Scientist: The target is a ParB/Sulfiredoxin domain-containing protein, with this sequence: MTVYFTYSEGEINIVSRKKENHESCKSTSILSTKPTLVAIELLKAHEEVDKIYHEKLKKIIESDRVLKKPVVADINTYIILDGHHRVSVLRSLGCRFVPVVLVDYNSPYIIVESWRNMKIDKETVLSRALNGKMFPPKTTKHMIQINGKLKHISFIQKAVNVPLDALK

The starting minibinder is: QKKKEITPEEKEKFKKESEKLYKENGLSGYDDVDVFVDFLKKNFRGADELIKELYKKVLGYDYDFDNN

Folding the sequences together gives this model.
Amino acid sequence: MTVYFTYSEGEINIVSRKKENHESCKSTSILSTKPTLVAIELLKAHEEVDKIYHEKLKKIIESDRVLKKPVVADINTYIILDGHHRVSVLRSLGCRFVPVVLVDYNSPYIIVESWRNMKIDKETVLSRALNGKMFPPKTTKHMIQINGKLKHISFIQKAVNVPLDALK
Amino acid sequence: QKKKEITPEEKEKFKKESEKLYKENGLSGYDDVDVFVDFLKKNFRGADELIKELYKKVLGYDYDFDNN
Repeated sequence: MTVYFTYSEGEINIVSRKKENHESCKSTSILSTKPTLVAIELLKAHEEVDKIYHEKLKKIIESDRVLKKPVVADINTYIILDGHHRVSVLRSLGCRFVPVVLVDYNSPYIIVESWRNMKIDKETVLSRALNGKMFPPKTTKHMIQINGKLKHISFIQKAVNVPLDALK
Repeated sequence: QKKKEITPEEKEKFKKESEKLYKENGLSGYDDVDVFVDFLKKNFRGADELIKELYKKVLGYDYDFDNN
């Protein structure tokens, strides 16, 4: 089975192809970019949080009274792919839920790069999250290939403006 | 707070500020580009081209004013 992403009409589409190719029996799943509320204790970090930035972001989110954009995490492991500081802030505010766009990290169209000019692969990201030996802040940069173009994964984080009260 | 028209001096200041952040850490010098963009949107009129340039440079795609 081959799975890849396309973008049309404001949504990411999953295109899948059956292993057997005896007919054009295609099944297409649409990957919804709509977030789901995920219990905050299920989310696993692979990067440490910068304390100074955490406090700055906390003041901003408190002032906004909403979380503007969802976090991105792996549907299989709940490892955070983008949004570590947002999760850290929401936890410190007593939130029990996080709006998360869940993606399949096993997809070859999700690619991990580095903000720090390091070579990083997904196996290392998963290992760091599972054993608690996290990277320094701002180490990984997750990218997504859509319509043949490589974009930062934040492309799928559409603004939702969820009230903080709805997350408690 | 009331928005003000962004001056050419402020545009240049903010462009240098964003370049310093990502230069010091590669493309990782600004933890959440949206925070910086929201600051610009909250405080200034006339910053749209700066926001587009920043987003494209850091994230590789165009800022969507309708969905932010």

Colleague: All structures and binding effects here are predictions from modelled interfaces, not measurements.

Scientist: The first round is Tyr61→His, in a binder loop. True or false: it binds about as well as the starting design, our reference?

Colleague: False; predicted binding is far worse. Tyr61 lies against the target's Lys151, Ser154 and Phe155, hydrogen bonding to the last two. With histidine, the binder has no reliable placement, perhaps because the smaller ring cannot span that patch.

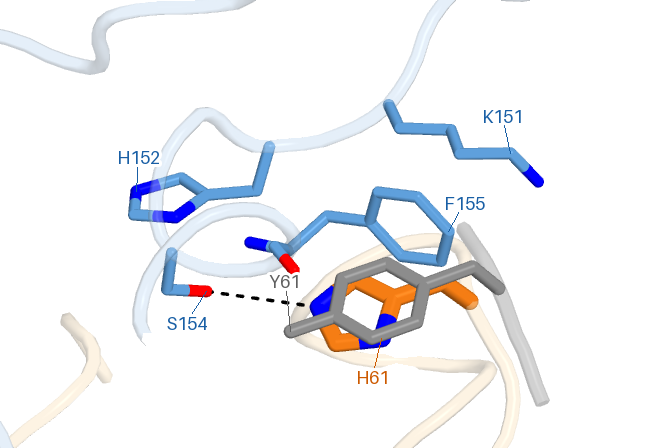
Tyr61→His, with the old side chain gray, the new one orange, and target residues Lys151, His152, Ser154 and Phe155 blue. These views use one predicted model apiece and draw its polar contacts as dashes; the text goes by what most predictions agree on, which may be fewer bonds.

Scientist: Briefly, what does the binder's loop substitution Leu27→His do for binding?

Colleague: Essentially nothing, as predicted. The binder shifts position, but neither side chain keeps a steady hold on the target. The reference stays.

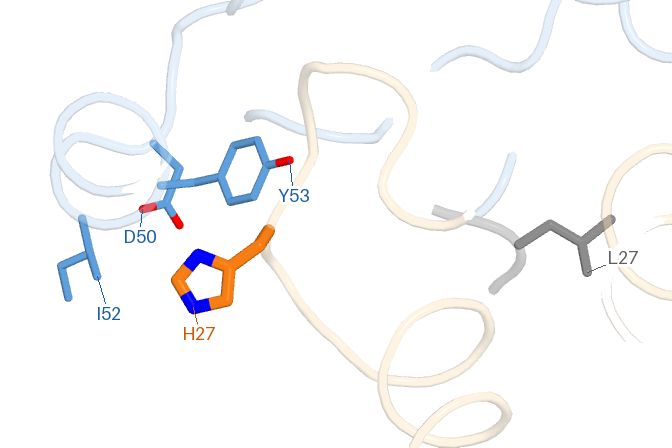
Leu27→His, with the old binder overlaid on the new pose, and target Asp50, Ile52 and Tyr53.

Scientist: Is it true that Leu59→Asp, in the binder's third helix, weakens binding?

Colleague: Yes, the predicted loss is large. Leu59 rests against the target's His152, and their backbones share a hydrogen bond. The variant finds no dependable pose, suggesting that this spot suits a nonpolar side chain better than a short, charged one.

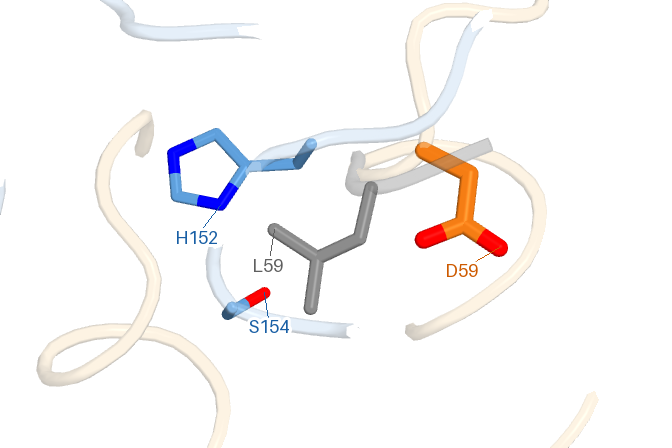
Leu59→Asp, overlaid on the earlier pose, with target His152 and Ser154.

Scientist: Does Asp32→Ser, in the binder's second helix, favor or disfavor binding?

Colleague: It strongly disfavors predicted binding. Asp32 sits against the target's Tyr53, whereas the serine variant cannot be placed with confidence. The target's Arg86 and Lys138 are nearby, so losing the negative charge may matter.

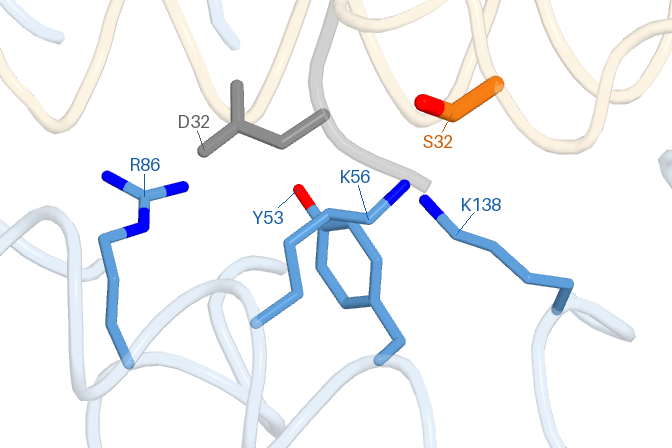
Asp32→Ser, overlaid on the earlier pose, with target Tyr53, Lys56, Arg86 and Lys138.

Scientist: How about Asn25→Tyr in a binder loop, with Tyr30→Phe in the second helix? Worth it?

Colleague: Probably not; binding is predicted to fall sharply, and the pose becomes uncertain. Asn25 only grazes the target's Arg116 and Tyr30 has no consistent partner, so the contacts don't explain the loss, and neither substitution can be singled out.

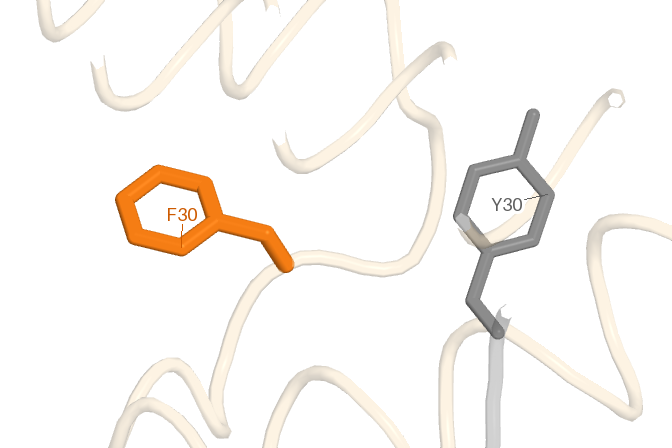
Tyr30→Phe, overlaid on the earlier pose.

Scientist: True or false: the binder with Leu27→Phe in the loop and Tyr55→Thr in the third helix roughly matches the reference?

Colleague: True, predicted binding is about equal, so neither is kept. Phe27 brushes the target's Lys138, while Thr55 loses tyrosine's hydrogen bond to the target's Lys69. Elsewhere, binder Val35 gains contact with target Tyr53, and binder Tyr61 loses its bonds to the target backbone. These changes may offset each other.

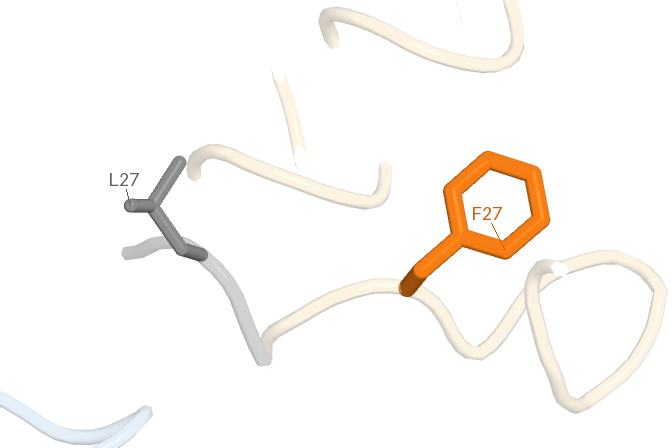
Leu27→Phe, with the old binder overlaid on the new pose.

Scientist: Briefly, Leu59→Ile in the binder's third helix, and binding?

Colleague: It is predicted to suffer badly. Leucine's fit against the target's His152 gives way to an unresolved pose. Since both aspartate and isoleucine fare poorly, being nonpolar seems insufficient. Leucine's shape probably matters, as isoleucine branches closer to the backbone.

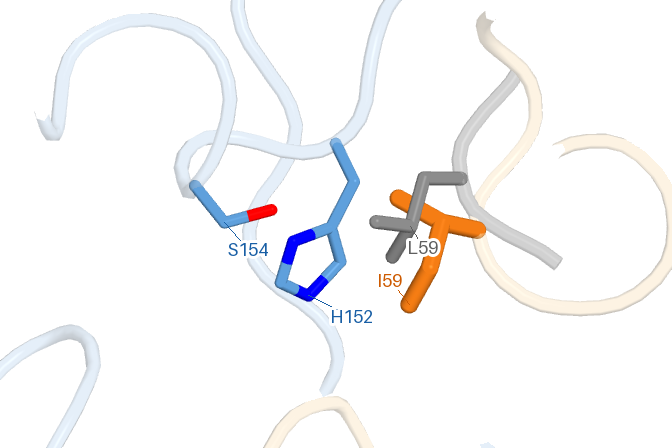
Leu59→Ile, with target His152 and Ser154.

Scientist: Would you agree that Asp32→Leu with Asp38→Glu, both in the binder's second helix, binds more poorly than the reference?

Colleague: Yes, predicted binding is weaker. In the reference, Asp32 meets the target's Tyr53 and Asp38 forms a salt bridge with its Lys68; the variant has no trustworthy placement. Leucine, like serine, removes the charge at position 32, but either substitution could be responsible.

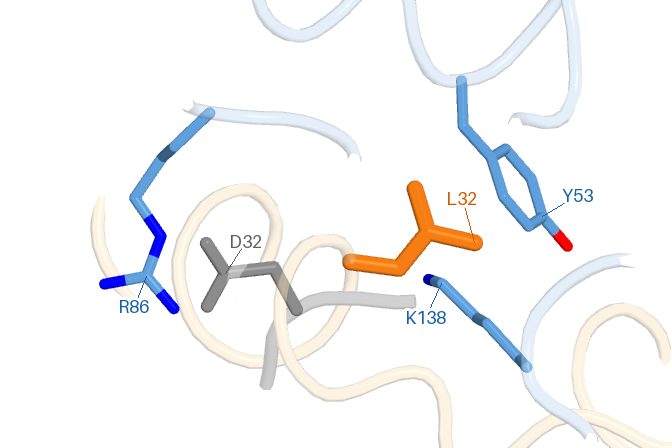
Asp32→Leu, with target Tyr53, Arg86 and Lys138.

Scientist: Do Tyr30→Trp and Asp34→Glu, together in the binder's second helix, favor or disfavor binding?

Colleague: They greatly favor predicted binding, and this becomes the reference. Where tyrosine has no steady partner, Trp30 nestles against the target's Lys69, Arg86 and Ser154. Its broad ring plausibly suits the long stems of lysine and arginine. Position 34's salt bridge moves from the target's Lys69 to Lys68, which binder Asp38 releases.

Binder Gly26 gains a backbone hydrogen bond to target Tyr53, binder Asp31 leaves that tyrosine for target Leu57 and His85, and binder Tyr61 loses its bond to the backbone of target Ser154. The credit belongs to the pair, since neither is tested alone.

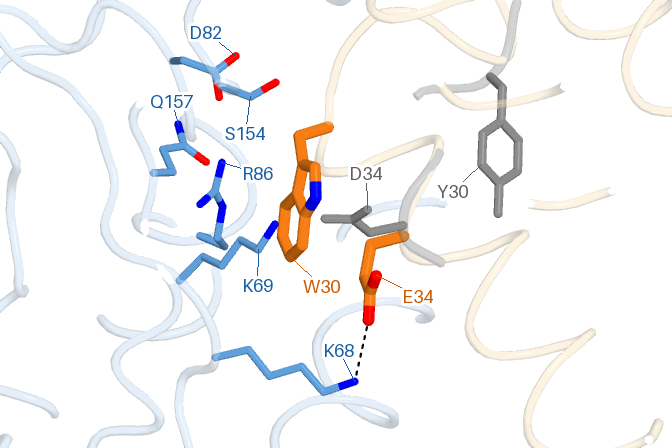
Tyr30→Trp and Asp34→Glu, with the old binder overlaid on the new pose, and target Lys68, Lys69, Asp82, Arg86, Ser154 and Gln157.

Scientist: Is Gly60→Ser, in the loop after the binder's third helix, worth making?

Colleague: Probably not; a large drop in binding is predicted. Gly60 only skims the target's Leu150 and Lys151, yet serine leaves the pose in doubt. Glycine may allow a backbone turn that positions its neighbors, Leu59 and Tyr61.

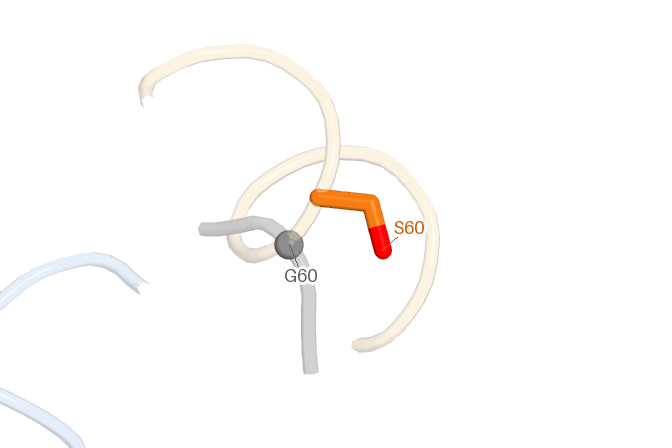
Gly60→Ser, overlaid on the earlier pose.

Scientist: True or false: Lys42→Arg, in the binder's second helix, leaves binding about the same?

Colleague: False; predicted binding improves, and Arg42 joins the reference. Lysine hardly reaches the target's Ser63, whereas arginine hydrogen bonds to it and forms a salt bridge with neighboring Asp64. The charge is unchanged, so arginine's reach and forked tip probably make the difference.

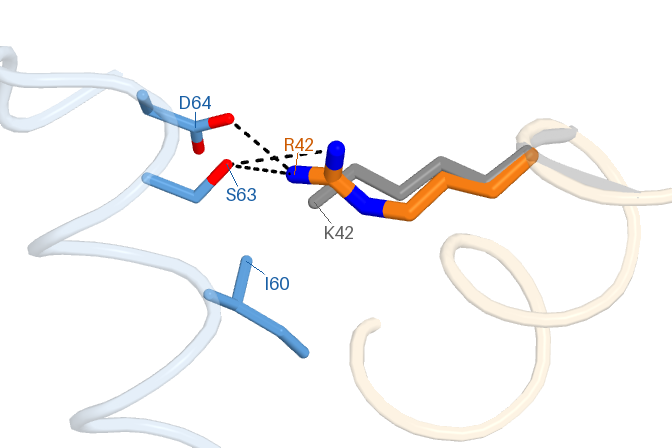
Lys42→Arg, with target Ile60, Ser63 and Asp64.

Scientist: In short, what does Tyr22→Asp do in the binder's first helix?

Colleague: It severely impairs predicted binding. Tyrosine's faint contact with the target's Trp115 disappears, and the binder's Gly26, Trp30 and Asp31 lose target Tyr53, Lys69 and Leu57, respectively. The ring may help support the binder's own structure.

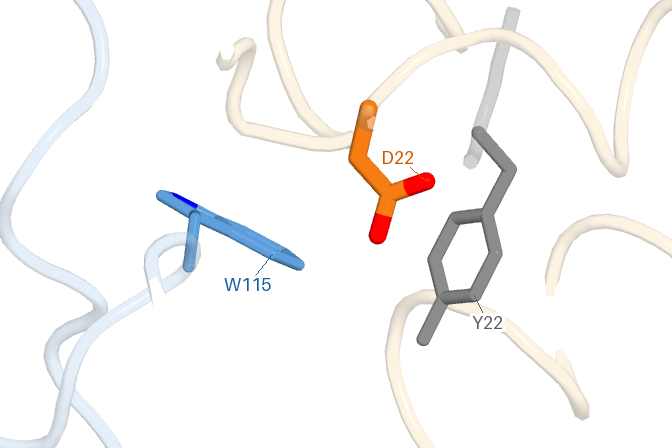
Tyr22→Asp, with target Trp115.

Scientist: Is it true that Arg42→His, in the binder's second helix, binds less well than the reference?

Colleague: Yes, according to the prediction. Both links to the target's Ser63 and Asp64 vanish. Histidine is shorter and mostly uncharged, which fits the idea that this site needs arginine's reach and hydrogen-bonding, positive tip.

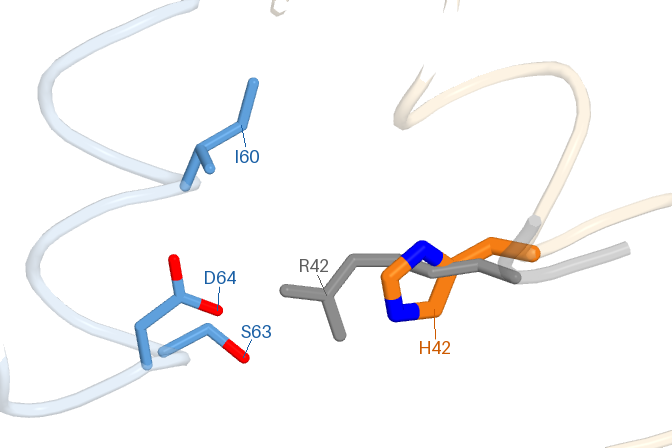
Arg42→His, with target Ile60, Ser63 and Asp64.

Scientist: Does Gly29→Ala, just before the binder's second helix, favor or disfavor binding?

Colleague: It heavily disfavors modelled binding. Glycine lightly touches the target's Trp115 and His152. Alanine sits more firmly against Trp115, but binder Gly26 loses its bond to target Tyr53, and binder Asp31 loses its packing against target Leu57 and Arg86. Even a methyl group may disturb how this loop settles.

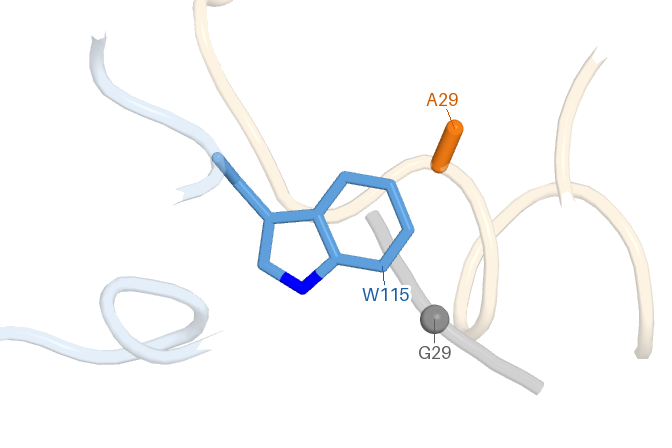
Gly29→Ala, with the old binder overlaid on the new pose, and target Trp115.

Scientist: Consider Val35→Asp, in the binder's second helix. Worth it?

Colleague: Probably not; binding is expected to fall steeply. Valine tucks against the target's Lys56, Leu57 and Ile60. Aspartate forms a salt bridge with Lys56 and meets target Tyr53, but the binder shifts, losing contacts made by its Gly26 and Ser28, and its Asp31 approaches the target's like-charged Asp50. A salt bridge apparently cannot replace the nonpolar fit.

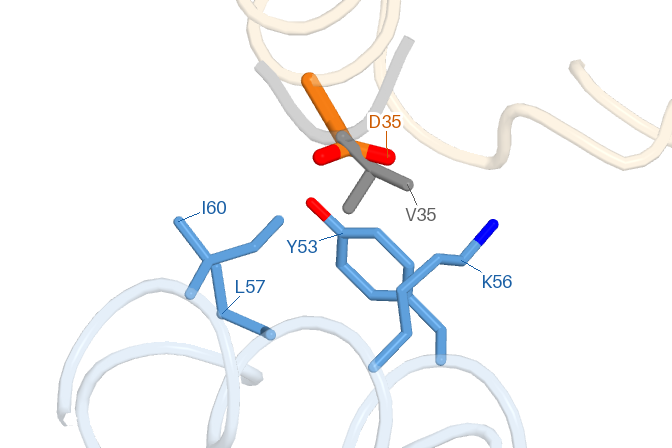
Val35→Asp, with target Tyr53, Lys56, Leu57 and Ile60.

Scientist: True or false: the binder's loop substitutions Asn25→Asp and Gly29→Ile together make little difference?

Colleague: False; computed binding is far worse. Of Asn25's light contacts with the target's Trp115, Arg116 and Lys138, aspartate keeps only Arg116. Ile29 grazes target Lys56 instead of Trp115 and His152. The binder moves, its Asp31 gaining a backbone hydrogen bond to target Lys138 while its Gly26 and Ser28 lose their holds. Crowding at position 29 would fit the alanine result, though Asp25 may contribute.

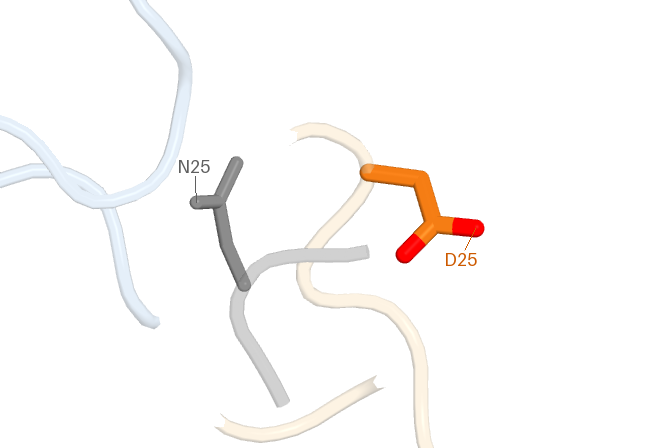
Asn25→Asp, with the old binder overlaid on the new pose.

Scientist: Briefly, Asn68→Gln at the binder's C-terminus, and binding?

Colleague: No real effect is predicted, so the reference stands. Asparagine's hydrogen bond to the target's Lys69 gives way to glancing contacts with target Lys69, Ala159 and Asn161. The backbone of binder Asn67 bonds to Lys69 instead, possibly compensating.

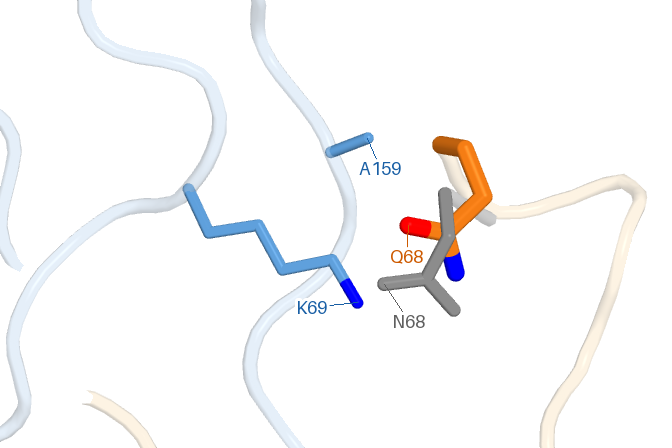
Asn68→Gln, with target Lys69 and Ala159.

Scientist: Which design is best overall?

Colleague: The one carrying Tyr30→Trp, Asp34→Glu and Lys42→Arg. It has a confidently modelled interface and is predicted to bind far better than the start. Its sequence is: QKKKEITPEEKEKFKKESEKLYKENGLSGWDDVEVFVDFLKRNFRGADELIKELYKKVLGYDYDFDNN

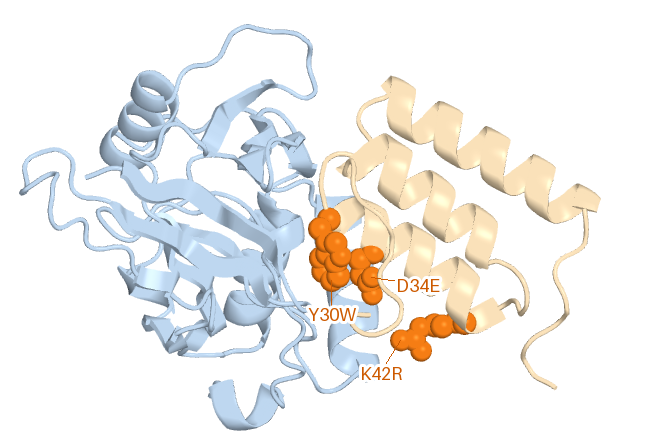
The final complex, with the target pale blue, the binder pale orange, and side chains that differ from the start as orange spheres.

Scientist: So what does this target want from a binder?

Colleague: The predictions favor a second helix that combines nonpolar packing with well-placed charges. That means the large aromatic Trp30 against the target's Lys69, Arg86 and Ser154, together with acidic Glu34 facing its Lys68. The binder's Asp31 and Asp32 form salt bridges with target Arg86 and Lys138, respectively. Nonpolar Val35 covers the target's Leu57 and Ile60, and long, positive Arg42 reaches its Ser63 and Asp64.

Beyond that helix, they favor the binder's Leu59 against target His152 and its aromatic Tyr61 across target Lys151, Ser154 and Phe155. In the earlier loop, binder Gly26 bonds to target Tyr53, and binder Ser28 rests on target Trp115 and Lys138.

Binder positions 27, 55 and 68 appear to tolerate the changes tried. The predictions argue against enlarging Gly29 or Gly60, putting aspartate in place of Tyr22 or Val35, removing Asp32's charge, reshaping Leu59, or shortening Arg42 or Tyr61 to histidine.